Client: The starting design is an 82-residue minibinder against Mini-ribonuclease 3 from Peptoniphilaceae. How does it sit?

Target sequence: MEKDVREYFSAPQWTEDEARGQNPLVLAYIGDGVYEVFIRSKILHRKEKVSRLHRASAQHAKASAQAEIALKLEPLFTEEEAAIFKRGRNTHQKTMAKHATVADYRNATGFECLIGYLYTSGQSERLRTYFTEIERIWDDEC

Starting binder: SELERKQELVEQLMEGLELFIKFAKENMFPKLQVTPKHEAMMQRMRAEGLRMARAGASPHEIVARLREMLSELLETLIREAQ

A model of the two together, with the target as the first chain:
């Protein structure tokens, strides 16, 4: 019998303190993955060619798009969320971003760090709030 | 040492991947299954991260590479969950 993924890959949910203490690069890595899944879940219902879906996903995932989203979400940040975002934004990273300015890259990293923080600390309702707002932003732009 | 710090970074990234797969299955793709193929991809991610650390790659280079591999894994997981 196949075991479910939790039995093979289980890891404890981090407390807010544990998540806050993580390396921002780790949080951003996790947030990147979470956000990618969210993007794909929203475009998979379209009856389009795989190449068009891949291109649409890439447009939403690039640093300039994430930076723009982050700035629009900033009014919703709690104090703790703003601090996490700022810490991720201030993390030293390579300036060799292919499609973004340094400012875009930094804001995108802050955004990913925030997503990773909310996910790893179990703040699912906050995460859903942000994803709902992102969907509204996307709908308004279309 | 610097090598030990990079190895710890790789382990933290793999732990984060496990948390991420849990999120994806529970919240967005309930039909998502981790098969032996996906487990092999994850083992390749760990091995590549450790190889890069031993080869002197910077933490940023290691994270960038593993993010690329993560995206590849996600694409496969999601496609097979449809």
């Amino acid at each position: 019998m196949e075991k479910d993924v939790r039995e093979y890959f289980s890891a404890p949910q981090w407390t807010e303190d544990e998540a806050r203490g993580q390396n921002p690069l780790v949080l951003a890595y996790i947030g990147d993955g979470v956000y990618e899944v969210f993007i794909r879940s929203k475009i998979l219902h379209r009856k389009e060619k795989v190449s068009r879906l891949h291109r649409a996903s890439a447009q939403h995932a690039k640093a300039s798009a994430q930076a723009e989203i982050a700035l629009k979400l900033e009014p919703l940040f709690t104090e703790e969320e703003a601090a996490i975002f700022k810490r991720g934004r201030n993390t030293h990273q390579k300036t060799m971003a292919k499609h973004a300015t340094v400012a875009d890259y930094r804001n995108a990293t802050g955004f990913e760090c925030l997503i990773g923080y909310l996910y790893t600390s179990g703040q699912s309702e906050r995460l859903r709030t942000y994803f709902t707002e992102i969907e509204r932003i996307w709908d308004d732009e279309c | 040492s610097e090598l030990e710090r990079k190895q710890e970074l790789v382990e933290q990234l793999m732990e984060g991947l496990e948390l991420f797969i849990k999120f994806a299955k529970e919240n967005m793709f309930p039909k998502l299954q981790v098969t032996p193929k996906h487990e092999a991809m994850m083992q390749r991610m760990r091995a590549e991260g450790l190889r890069m650390a031993r080869a002197g790659a910077s933490p940023h280079e290691i994270v960038a590479r593993l993010r690329e591999m993560l995206s590849e894994l996600l694409e496969t997981l999601i496609r097979e969950a449809q």

Consultant: The structures and binding effects are all computed rather than measured, so they may be mistaken. The binder uses its first and third helices. On helix 1, Leu13 rests against the target's Val26 and Tyr29, while Phe20, Phe23 and Met28 cover a nonpolar patch around target Val34 and Val37. On helix 3, Arg67 forms salt bridges with the target's Asp32 and Glu112, and His60 reaches a target loop at His92 and Gln93.

Client: The first round is L13A, on helix 1. What happens?

Consultant: Predicted affinity holds steady. Alanine keeps leucine's packing and backbone hydrogen bond with target Tyr29 but loses Val26. The binder's Leu9 now settles against target Asn23 and Val26, which may compensate. The start remains the running best.

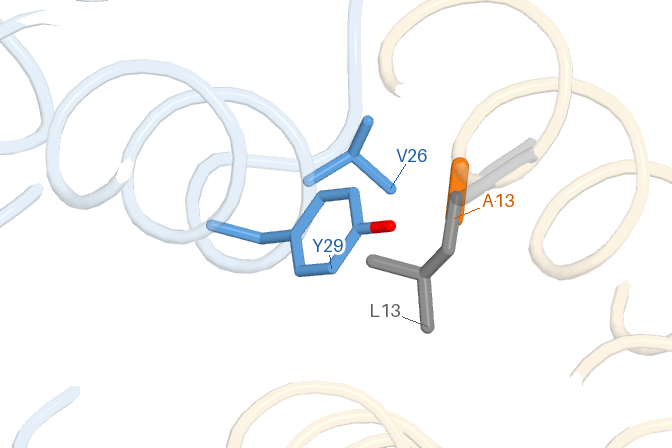
L13A beside target Val26 and Tyr29, with the old side chain in gray, the new one in orange and target residues in blue. Only one of the repeated predictions is pictured each time, with dashes for its possible hydrogen bonds; the discussion ignores those that don't recur across predictions.

Client: What about H60T with E75Q, both on helix 3?

Consultant: The pair ranks about level and is set aside. Threonine gives up histidine's hydrogen bonds to the backbone of target His92 and Gln93, but lies against Leu25, Gln93 and Lys94. The binder's Glu75 only grazes target Arg40, whereas Gln75 meets target His54.

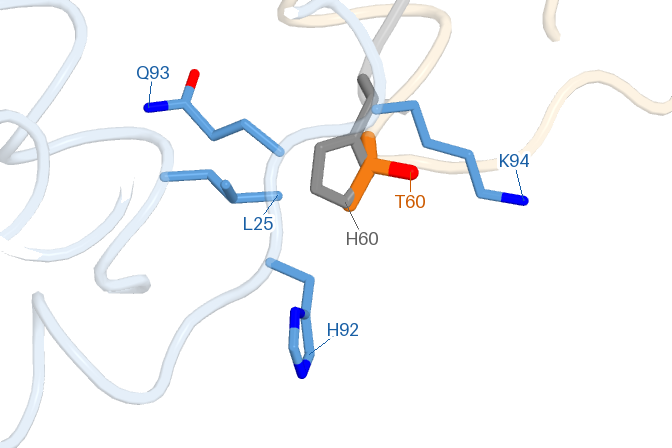
H60T with target Leu25, His92, Gln93 and Lys94.

Client: And H60D alone?

Consultant: Again the ranking hardly moves, so His60 stays. Aspartate trades histidine's hydrogen bonds for new ones with target Lys94 and Thr95. That loop seems able to accommodate several kinds of polar partner.

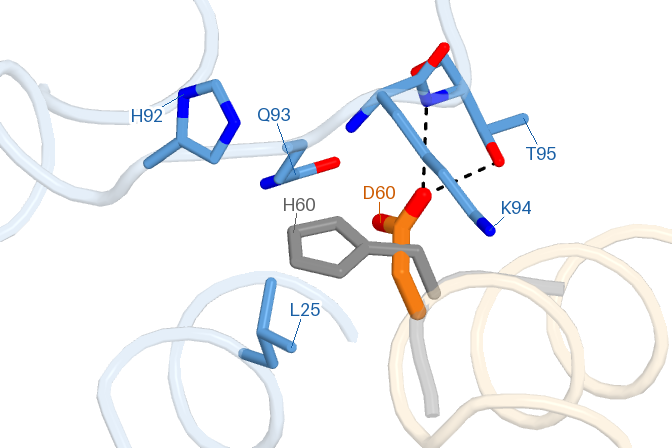
H60D near target Leu25 and the stretch from His92 to Thr95.

Client: How does E15W do on helix 1?

Consultant: It leaves predicted binding much as it is. Glutamate touches target Trp14 and hydrogen-bonds to it; tryptophan loses the bond but contacts both Pro12 and Trp14. Extra packing may simply offset the lost polar contact. The swap is not kept.

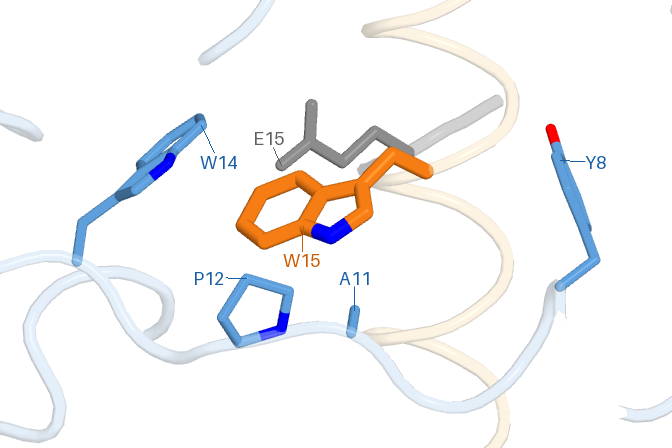
E15W among target Tyr8, Ala11, Pro12 and Trp14.

Client: Further along that helix, what does I21L do?

Consultant: The design ranks alongside the start, which stays in place. Isoleucine has no steady partner here, and leucine reaches target Phe9. The binder's His60 also loses a hydrogen bond to target His92, and the changes bring no net advantage.

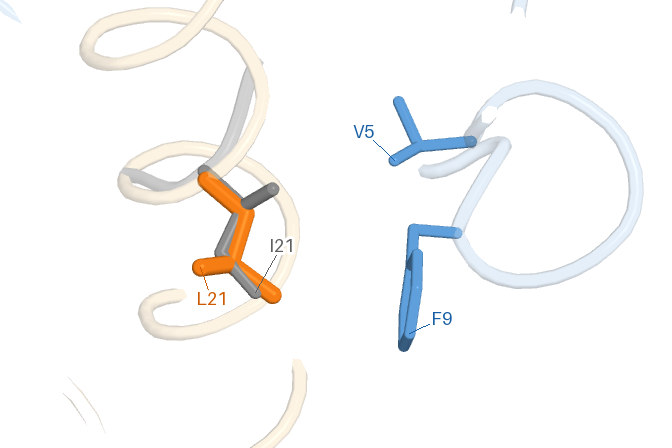
I21L with target Val5 and Phe9.

Client: The next round combines L13V and E15I on helix 1.

Consultant: Predicted affinity falls, and both swaps are dropped. The original leucine contacts target Val26 and Tyr29, and the glutamate bonds to target Trp14. The variant cannot be placed reliably, so its contacts are unknown. Two beta-branched residues might strain the helix, but neither swap can be blamed separately.

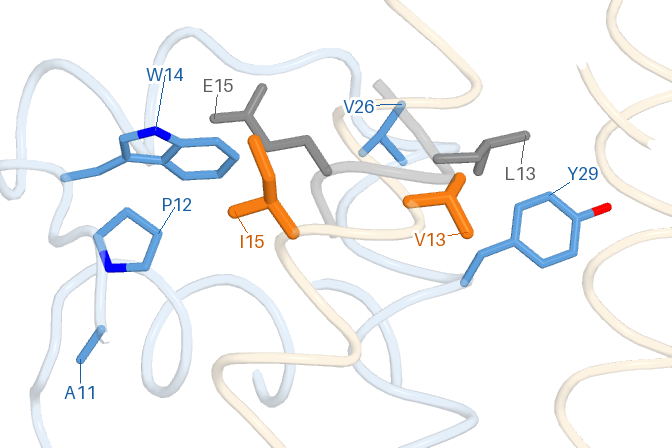
L13V and E15I with target Trp14, Val26 and Tyr29.

Client: What comes of R67H on helix 3?

Consultant: It is predicted to weaken binding, so arginine stays. Arg67 lies against target Tyr29 and pairs its charge with Asp32 and Glu112. There is no trustworthy arrangement for the variant, but histidine is shorter and mostly uncharged, so it probably cannot sustain those salt bridges.

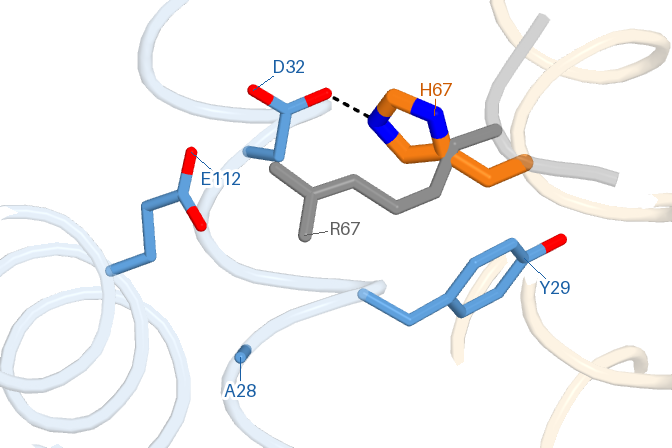
R67H with target Ala28, Tyr29, Asp32 and Glu112.

Client: And E18L together with K22N, on helix 1?

Consultant: They make little difference to the ranking and are not carried forward. Glutamate touches target Phe9, and leucine adds Tyr8. At binder position 22, lysine and asparagine both merely brush the target. Elsewhere, binder Glu11 gains a hydrogen bond to target Tyr8, while binder His60 loses one.

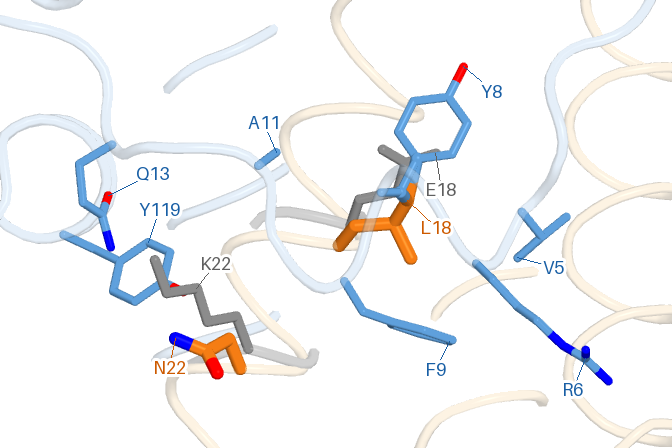
E18L and K22N near target Tyr8, Phe9, Gln13 and Tyr119.

Client: How about L9Y with E18F, on the same helix?

Consultant: This variant ranks lower, leaving the start as the running best. Beforehand, binder Leu9 skims target Asn23 and Val26, and binder Glu18 contacts target Phe9. Afterwards the placement is too uncertain for contacts to explain the result. Either aromatic ring might be too bulky.

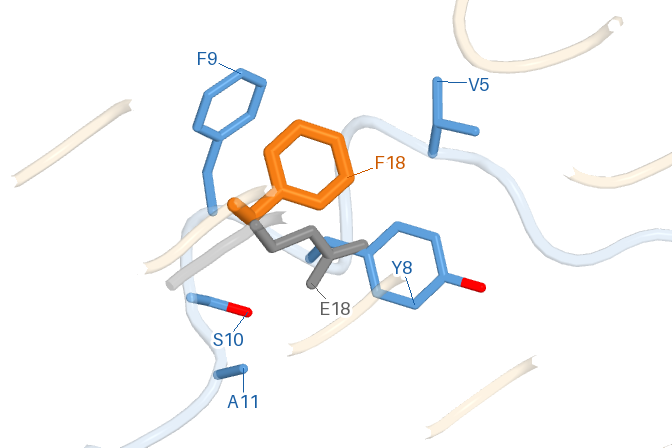
E18F with target Val5, Tyr8 and Phe9.

Client: What does L17T do in the middle of helix 1?

Consultant: Predicted affinity rises sharply. Leucine hardly reaches target Tyr29, whereas threonine forms a hydrogen bond with it. Tyrosine carries a hydroxyl on an otherwise nonpolar ring, and giving it a polar partner within the interface plausibly explains the gain. Binder His60 stops packing against target His92, apparently at little cost. This design becomes the running best.

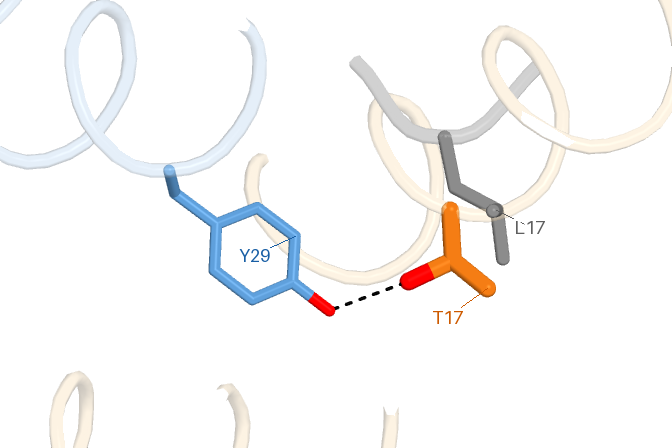
L17T beside target Tyr29.

Client: With Thr17 in place, what about P59E on helix 3?

Consultant: Predicted binding is essentially unchanged, so proline stays. It makes only glancing contact with target Leu25, and glutamate does little more with Asn23 and Leu25. The position looks peripheral.

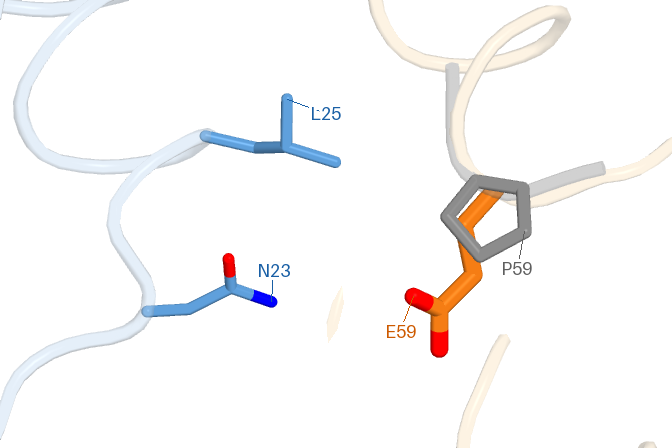
P59E near target Asn23 and Leu25.

Client: And L19T, back on helix 1?

Consultant: It roughly ties with the running best and is left out. Packing shifts from target Gln13 to Tyr119, while the binder's backbone hydrogen bond to that tyrosine survives. A bond made by the backbone need not depend on the side chain, which may explain the tolerance.

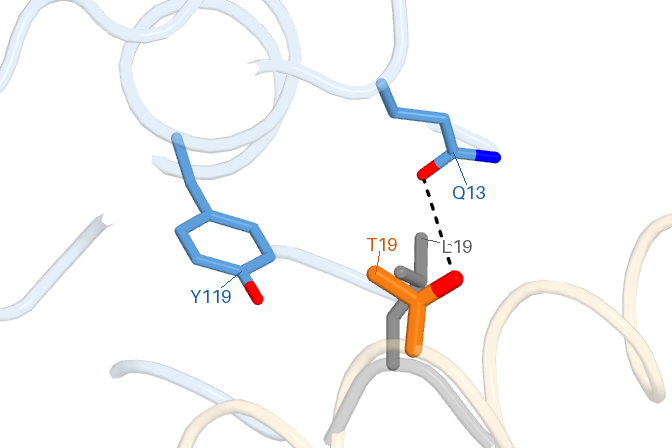
L19T with target Gln13 and Tyr119.

Client: The next round pairs E18L with F20V, both on helix 1.

Consultant: Together they are predicted to strengthen binding greatly, and both join Thr17 in the running best. Glu18 has no steady contact in the Thr17 design, whereas Leu18 lies against target Tyr8. At binder position 20, phenylalanine covers target Gly33 and Val34, and valine covers Ile30 and Gly33. Other contacts appear too: binder Leu19 with target Trp14, binder Lys25 with target Phe9, and a hydrogen bond from binder Ser71 to target Glu36.

The smaller valine may let the helices settle more snugly while leucine supplies a nonpolar face for the tyrosine ring. E18L brings no gain in its earlier pairing, but that design has Asn22 and lacks Thr17, so neither swap earns the credit alone.

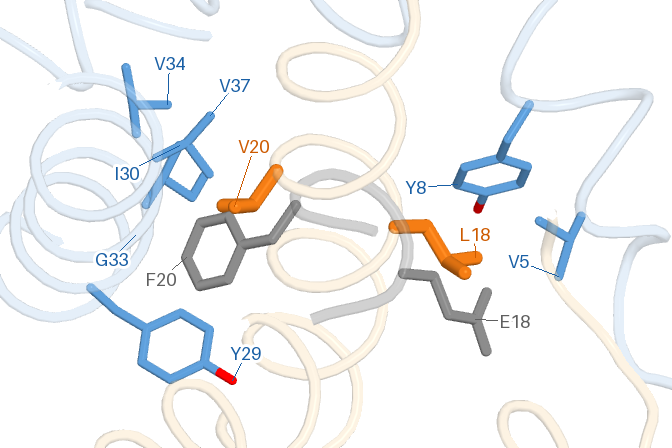
E18L and F20V with target Tyr8, Ile30, Gly33 and Val34.

Client: From there, how do L9S and K22R fare on helix 1?

Consultant: The rank is much the same, and neither is adopted. Serine, like leucine, only skirts target Asn23. Arginine preserves lysine's hydrogen bond to the backbone of target Ala11 and adds contact with Phe9, but the binder's own Val34 loses its contact with that ring.

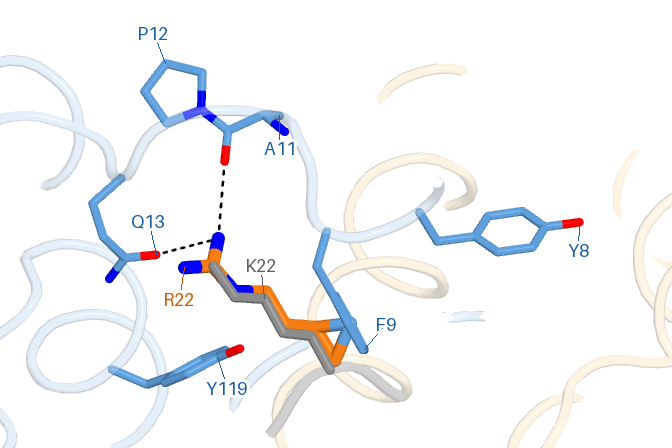
K22R near target Phe9, Ala11 and Gln13.

Client: What if the swap is K22M?

Consultant: Predicted affinity stays level, and lysine is retained. Methionine forfeits the bond to target Ala11 and leans on Phe9, which binder Lys25 and Val34 no longer touch. A new hydrogen bond between binder Gln12 and target Gln22 may help balance the losses.

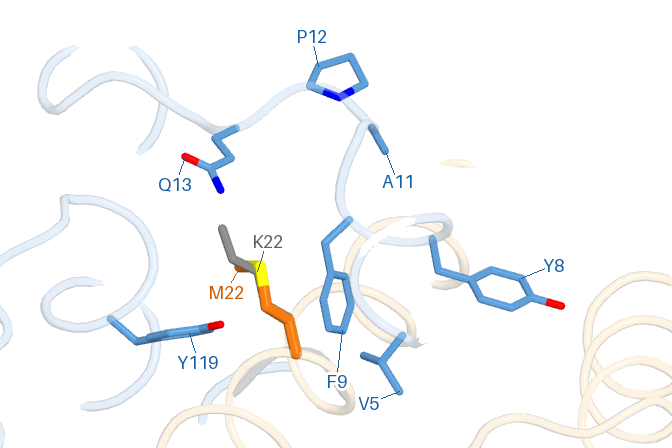
K22M with target Tyr8, Phe9 and Ala11.

Client: And L18M with I21F, also on helix 1?

Consultant: The pair ranks neither clearly higher nor lower, so the running best stands. Methionine keeps leucine's contact with target Tyr8 and extends to Val5. Phenylalanine, despite its size, scarcely meets target Phe9, where isoleucine now packs. The effects might cancel, or both might be small.

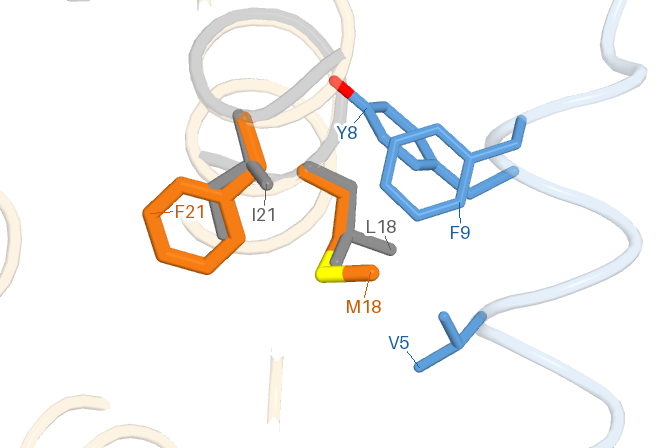
L18M and I21F beside target Val5, Tyr8 and Phe9.

Client: What about L13M on helix 1 with E75Q on helix 3?

Consultant: No real change in binding is predicted, and neither swap is kept. Methionine holds on to target Tyr29 but loses leucine's contact with Val26. Glutamine lies against target Arg40 as glutamate does, suggesting that a negative charge there matters little.

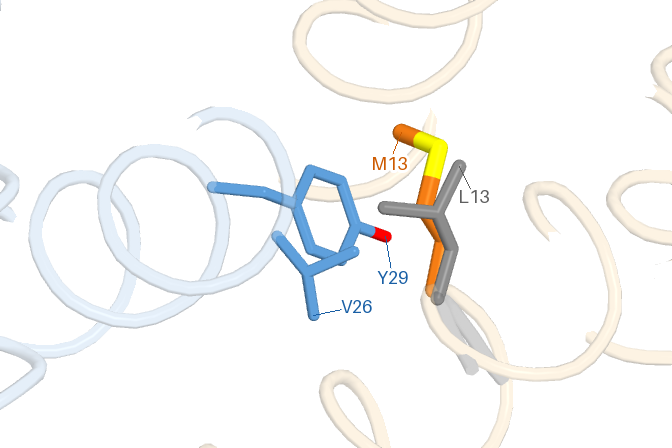
L13M with target Val26 and Tyr29.

Client: Which design comes out best overall?

Consultant: The one carrying L17T, E18L and F20V. It ranks far higher than the start, and its interface is predicted with confidence.

Its sequence: SELERKQELVEQLMEGTLLVIKFAKENMFPKLQVTPKHEAMMQRMRAEGLRMARAGASPHEIVARLREMLSELLETLIREAQ

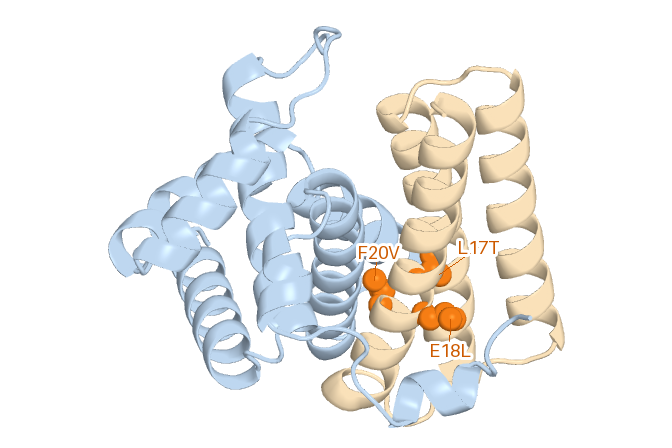
The whole final complex, with the target in pale blue, the binder in pale orange and the side chains that differ from the start as orange spheres.

Client: So what does this target want from a binder?

Consultant: The predictions favor surrounding target Tyr29 with nonpolar side chains, here binder Leu13, Leu66 and Leu70, while offering it a small hydrogen-bonding partner, Thr17. They also favor a long, positively charged residue at binder position 67, where arginine reaches target Asp32 and Glu112. Binder Leu18 and Val20 are favored as a pair, placing an aliphatic side chain against target Tyr8 and a compact one over target Ile30 and Gly33.

The binder's Phe23, Ala24, Met28, Phe29 and Leu74 cover the nonpolar surface around target Val37 in the model, although no round tests them. Binder positions 19, 21, 22, 59, 60 and 75 accept the swaps tried without a clear gain, so an extra contact alone is no promise of a higher rank.

What the predictions disfavor is histidine in place of the binder's Arg67, the beta-branched combination of Val13 and Ile15, and the aromatic combination of Tyr9 and Phe18 on helix 1.